# Tuning a minibinder against a Planctomycetota nucleotidyltransferase

The target was a nucleotidyltransferase family protein from Planctomycetota, possibly a single domain of it.

Target sequence: MNDIRGRREQILQIAARHGADRVRIFGSVSRGEASPASDVDVLVHLADQATLLDQIALKHELEDLLGCTVDVVDDEAVHPALRDDVLAQAVAL

Starting binder, 84 residues: RSLKYEDKVWEFFDENDGRSYKAIIEEDEKGIYVRVAPADEEPSEFGYMAMRLKPENILIEDENGNLTLYNAEVNESIHMKLIQ

A model of the two together, with the target as the first chain:
């Protein structure tokens, strides 16, 4: 988590370039349970003009910045079975 | 509720990163969702990148079940081939 917070401004700038805002972290990193092999789970709001290719590019740019696997999830596309959990654990950057 | 997307998998190529991706489509009363993973990985519920389609995103199906995901806001298309 410390590396992620130390790069907050860079993460938000990358997100904005791809039409994403309201950036939050969830999953094992947000709970302090991360290992070196852990994915970083990022929850975002996507603007109307953001495409699926923007989301993929955002994933790759965040992976390059953070040096680990990143998944980018549209906050309107969280699986219904997980939605309450994800929203409860998500931490704003 | 639509079953037309159930158990189907599509594949597309992203020219920006030179990789192929698998995609599945889900529909519920709130909308249509695209979930993607790299084609060389098995998707998981937690590992999928996911996007809810907005009114600017139009799904166009051909007679073979292939899909074009068109974004009218930026005039951009993703051509997805049915593979399963």

All structures and binding effects described here were computed, and none were measured.

The starting design laid its strands against a target helix. Binder F12, V36, M51 and I78 gathered around target L52, while binder D17 and Y21 hydrogen-bonded to target H60. Along the binder's fourth strand, the backbone of A50 and R52 hydrogen-bonded to target D74. Each candidate mutated the best binder so far, called the reference, and was compared with it.

## 1. N71H + E76Q

Given N71H + E76Q written as binder substitutions, N71->H + E76->Q, the model expected improved binding. Binder N71 had rested against target T51; histidine added contact with target Q49 and a hydrogen bond to the target's D48 backbone. Binder E76 had only grazed target T51, whereas glutamine, which can donate a hydrogen bond, bonded to it and reached target L53. Either mutation could have been responsible, and this candidate became the reference.

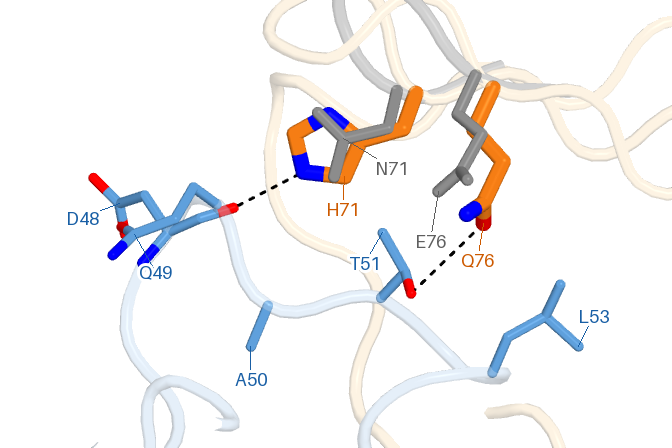
Binder N71->H + E76->Q near target D48, Q49, T51 and L53, with old side chains gray, new ones orange and target residues blue. These views use one predicted model apiece and draw its polar contacts as dashes; only those that persist from model to model count as bonds in the text.

## 2. F46->K + Y48->A

With F46->K + Y48->A, the binder was predicted to bind about as well as before. Lysine lay against target H79 and L82, as phenylalanine had, and binder position 48 remained marginal to the interface. Neither aromatic ring appeared essential. The reference stayed.

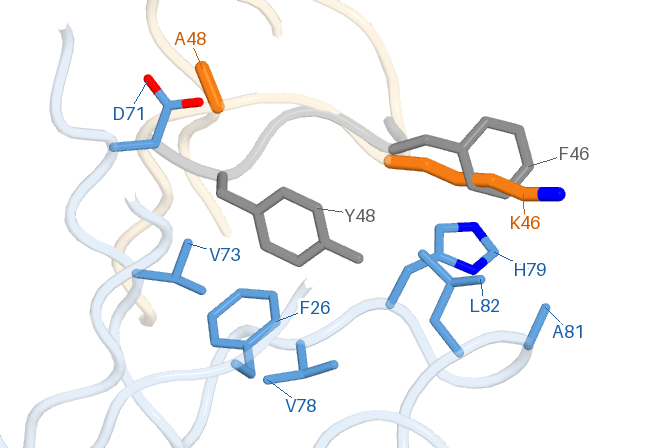
Binder F46->K + Y48->A near target D71, V73, H79 and L82.

## 3. R19->Q + A50->Y + K54->F + E56->L

R19->Q + A50->Y + K54->F + E56->L seemed to diminish predicted affinity. Binder Y50 reached target A77 and V78 but lost the backbone hydrogen bond to target Q55. Binder F54 gave up lysine's salt bridge to target D48 and hydrogen bond to the target's L46 backbone. These losses may have outweighed removing binder E56's negative charge from beside target D48. The mutations were dropped.

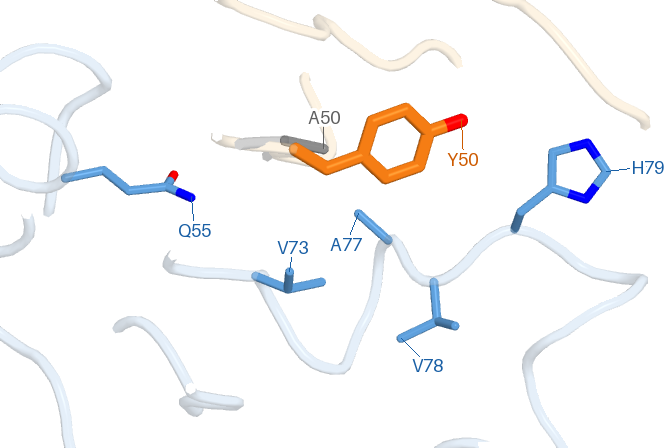
Binder A50->Y near target Q55, A77 and V78.

## 4. F12->A + S44->T + Q76->N + I78->V

Once F12->A + S44->T + Q76->N + I78->V were introduced, the modelled interaction weakened greatly. Binder A12 could not reach target L52 and I56, which phenylalanine had covered, and binder V78 also lost target L52. The shorter binder N76 lost the hydrogen bond to target T51. Stripping cover from the hydrophobic helix face was a plausible cause, and the reference stood.

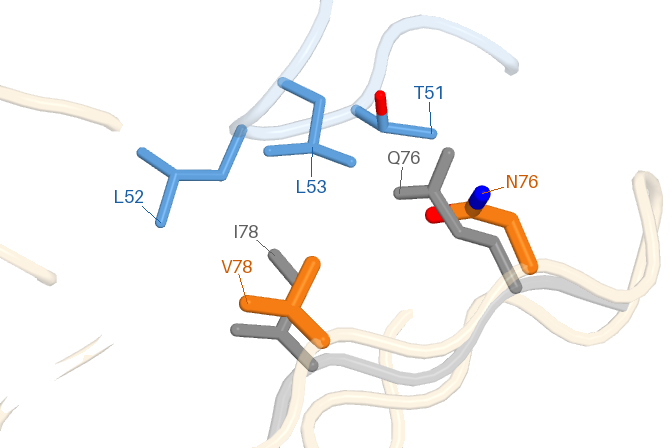
Binder Q76->N + I78->V near target T51, L52 and L53.

## 5. R35->Y + Y48->H + A50->W + L69->Y

Given R35->Y + Y48->H + A50->W + L69->Y, the model expected much poorer binding. Binder Y35 lost arginine's hydrogen bond to the target's A77 backbone, and binder Y69 only skimmed target L52, where leucine had nestled. Binder W50 kept its backbone bonds and added contact with target V73, A77 and V78, so its bulk brought contact without evident benefit. Nothing was carried forward.

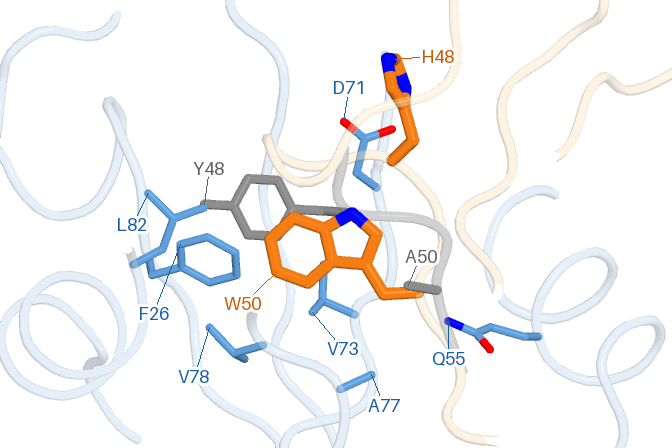
Binder A50->W + Y48->H near target Q55, V73, A77 and V78.

## 6. N16->D + I32->P + A50->S + M51->R

With N16->D + I32->P + A50->S + M51->R, the binder was predicted to bind much as the reference did. Binder S50 added a hydrogen bond to the target's A77 backbone, while binder R35 lost its own. Binder R51 traded methionine's contact with target L52 for a salt bridge to target D74, and binder D28 and E29 paired with target R83. Gains and losses may have cancelled, and the reference remained.

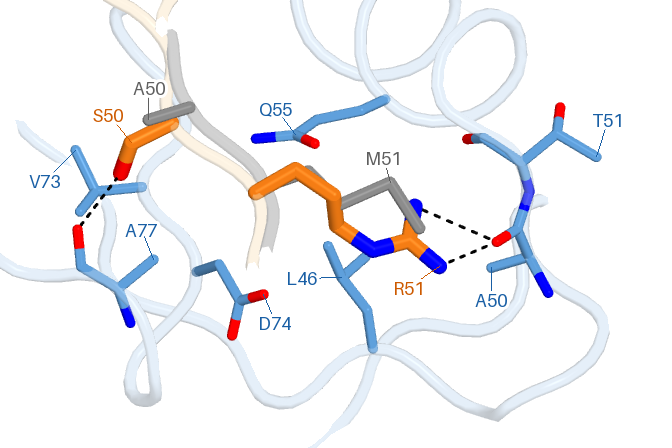
Binder M51->R + A50->S near target L46, T51, D74 and A77.

## 7. M49->Y + A50->L

M49->Y + A50->L appeared to lower computed affinity. Binder Y49 met the same target residues as methionine, Q55, I56 and K59, and binder L50 added contact with target A77. Elsewhere, binder R35 let go of target A77 and binder E45 of target H79. Crowding was possible, but the contacts did not settle the cause. The pair was discarded.

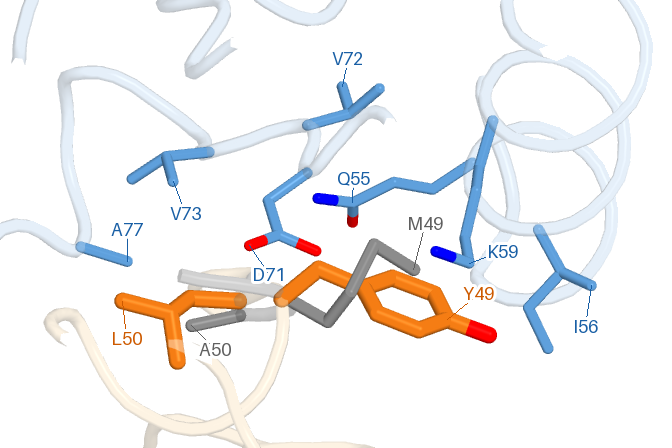
Binder M49->Y + A50->L near target Q55, I56, K59 and A77.

## 8. F12->H + Q76->I

Once F12->H + Q76->I were introduced, the predicted interaction weakened sharply. The more polar binder H12 lost target L52 and only brushed target I56. Binder I76 could not reproduce glutamine's hydrogen bond to target T51. Both positions had also changed in candidate 4, so their contributions remained entangled. The reference was retained.

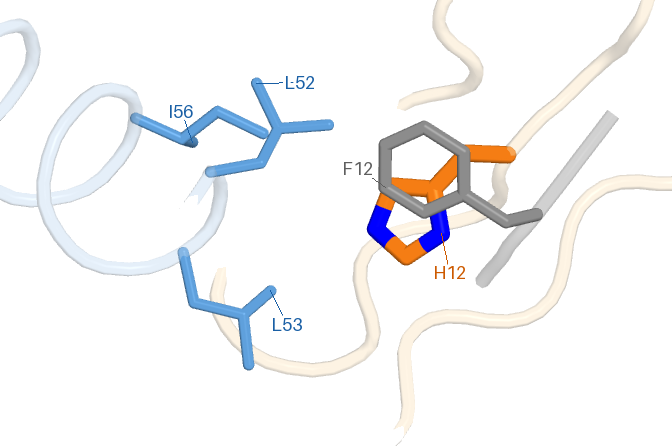
Binder F12->H near target L52, L53 and I56.

## 9. F46->P + E73->K

Given F46->P + E73->K, the model expected essentially unaltered binding. Proline kept phenylalanine's contact with target H79 but lost target L82. Binder K73 approached target D48 without forming a salt bridge. Both loop positions looked tolerant, and the reference stayed.

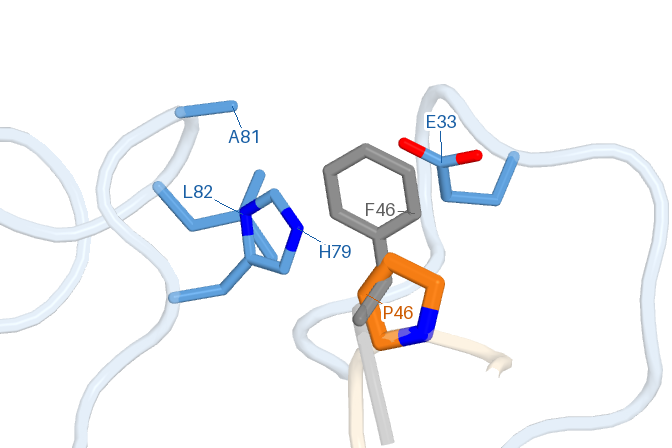
Binder F46->P near target H79 and L82.

## 10. D17->E + Y33->A + E45->Q + R52->T

With D17->E + Y33->A + E45->Q + R52->T, the binder was predicted to bind worse. The hydrogen bonds from binder positions 17 and 21 to target H60 both disappeared. Binder A33 lost target A77, binder Q45 lost target H79, and binder T52 replaced a salt bridge to target E76 with a bond to its backbone. No single loss could be blamed, and the mutations were left behind.

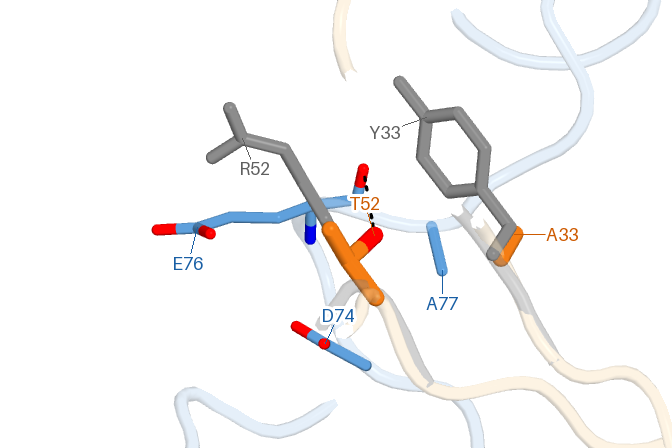
Binder R52->T + Y33->A near target D74, E76 and A77.

## 11. F46->K + Y48->A + A50->S + H71->N

F46->K + Y48->A + A50->S + H71->N seemed to leave predicted affinity intact. Binder S50 again bonded to the target's A77 backbone, and the salt bridges to target R83 reappeared. However, binder N71 gave up histidine's contacts with target D48 and Q49, and binder K46 made no lasting contact. These changes may have offset one another. The reference held.

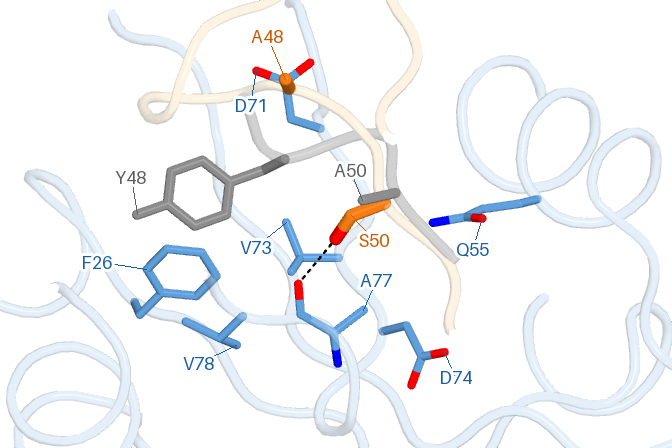
Binder A50->S + Y48->A near target V73, D74 and A77.

## 12. V34->E + S44->L + R52->H + Q76->F

Once V34->E + S44->L + R52->H + Q76->F were introduced, the computed interaction became far weaker. Binder E34 placed a charge near the nonpolar target L52, and binder H52 exchanged the salt bridge to target E76 for a hydrogen bond. Binder F76 lost the bond to target T51, while binder H71 released target D48 and Q49. Any of these could have contributed, and the candidate was set aside.

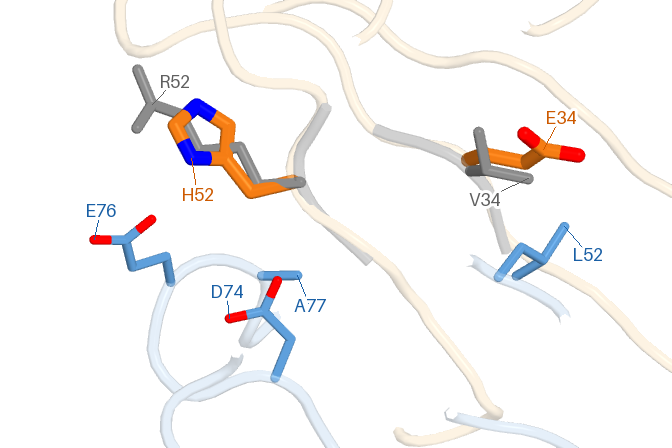
Binder R52->H + V34->E near target L52, D74 and E76.

## 13. R35->K + E73->D

Given R35->K + E73->D, the model expected little change in binding. Binder K35 lost arginine's hydrogen bond to the target's A77 backbone, suggesting that this bond was dispensable. Binder D73 settled against target Q49, which glutamate had only grazed. The reference was unchanged.

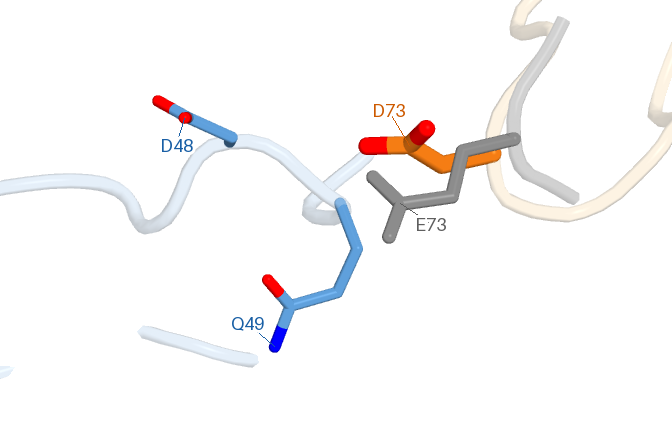
Binder E73->D near target D48 and Q49.

## 14. Y21->E + S44->K + A50->E + V74->A

With Y21->E + S44->K + A50->E + V74->A, the binder was predicted to bind far worse. Binder E21 lost tyrosine's close contact with target I56 and hydrogen bond to target H60. Binder E50 kept its backbone bonds but brought a negative charge near target D74, a possible penalty. New salt bridges from binder K44 to target D39 and D71 did not rescue the candidate, which was dropped.

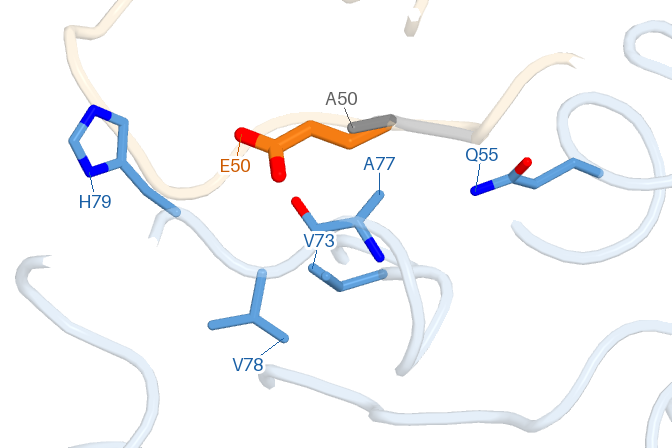
Binder A50->E near target Q55, V73 and A77.

## 15. I32->F + E45->L + Y48->A + A50->S

I32->F + E45->L + Y48->A + A50->S seemed to enhance predicted affinity. Binder S50 bonded to the target's A77 backbone, and binder D28 and E29 formed salt bridges with target R83. Binder L45 offered target H79 a nonpolar partner in place of glutamate, while binder F32 made no persistent contact. Unlike candidate 11, this one retained binder F46 and H71. Serine had not sufficed in earlier combinations, so credit belonged to the set, which became the reference.

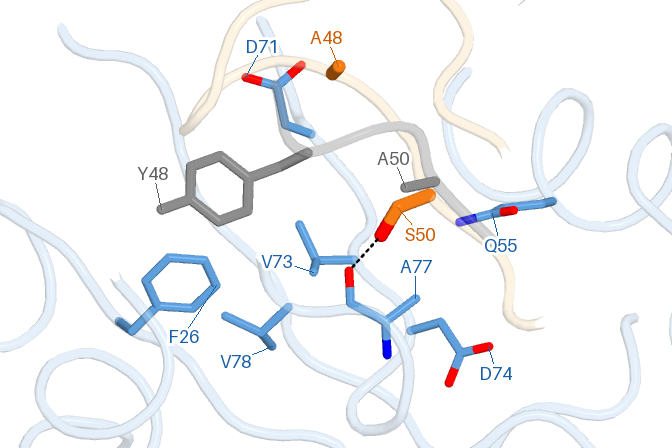
Binder A50->S + Y48->A near target Q55, D74 and A77.

## 16. G47->S + I78->V

Once G47->S + I78->V were introduced, the modelled interaction persisted about unaltered. Binder S47 lost glycine's faint contact with target D71. Binder V78 kept target L53 but lost target L52, which binder L69 now touched. This tolerance suggested that the valine alone did not explain candidate 4. The reference stayed.

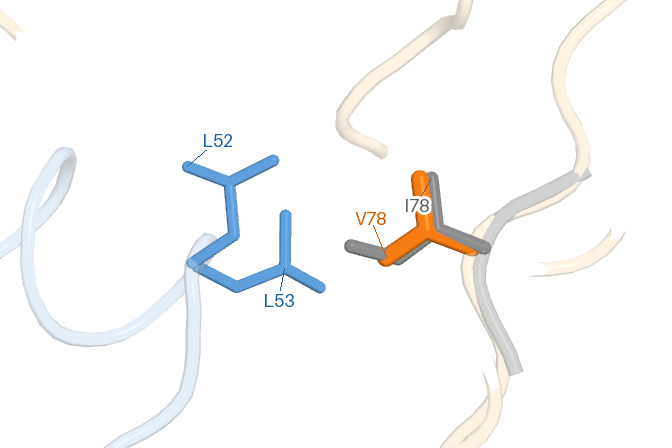
Binder I78->V near target L52 and L53.

## The final design

Candidate 15 was the best overall, carrying I32->F + E45->L + Y48->A + A50->S + N71->H + E76->Q. It was predicted to bind better than the starting design, with a confidently modelled interface.

Final sequence: RSLKYEDKVWEFFDENDGRSYKAIIEEDEKGFYVRVAPADEEPSLFGAMSMRLKPENILIEDENGNLTLYHAEVNQSIHMKLIQ

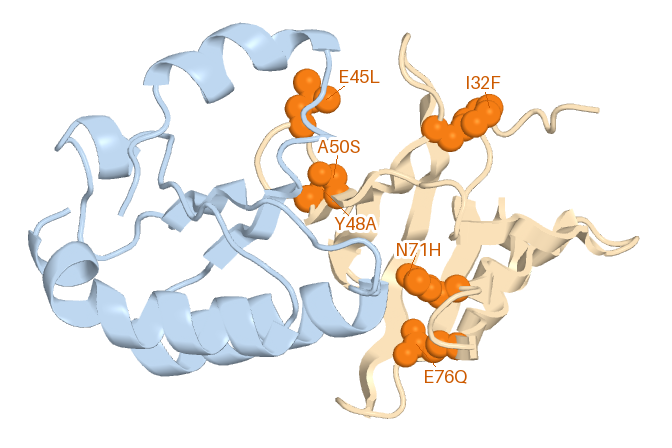
The final complex, with the target pale blue, the binder pale orange and side chains that differ from the start as orange spheres.

## What this target wants from a binder

The predictions favored nonpolar cover over target L52, L53 and I56, supplied by binder F12, V36, M49, M51 and I78, with polar anchors around it. Binder D17 and Y21 held target H60, binder K54 paired with target D48, and binder H71 and Q76 engaged the target loop from D48 to T51. Every candidate that replaced F12, Y21 or Q76 had much poorer predicted binding, though always alongside other mutations.

Near target D74, the predictions favored backbone hydrogen bonds and a small side chain at binder position 50. Serine there also bonded to the target's A77 backbone and consistently coincided with acidic binder residues reaching target R83. Tyrosine, tryptophan, leucine and glutamate at that position appeared only in candidates predicted to bind worse.

Binder positions 46, 48 and 73 looked permissive. The changes to avoid, as far as these combined mutations could show, were bulk or negative charge at binder position 50, thinner or more polar cover over the target helix, and loss of the hydrogen bonds to target T51 and H60.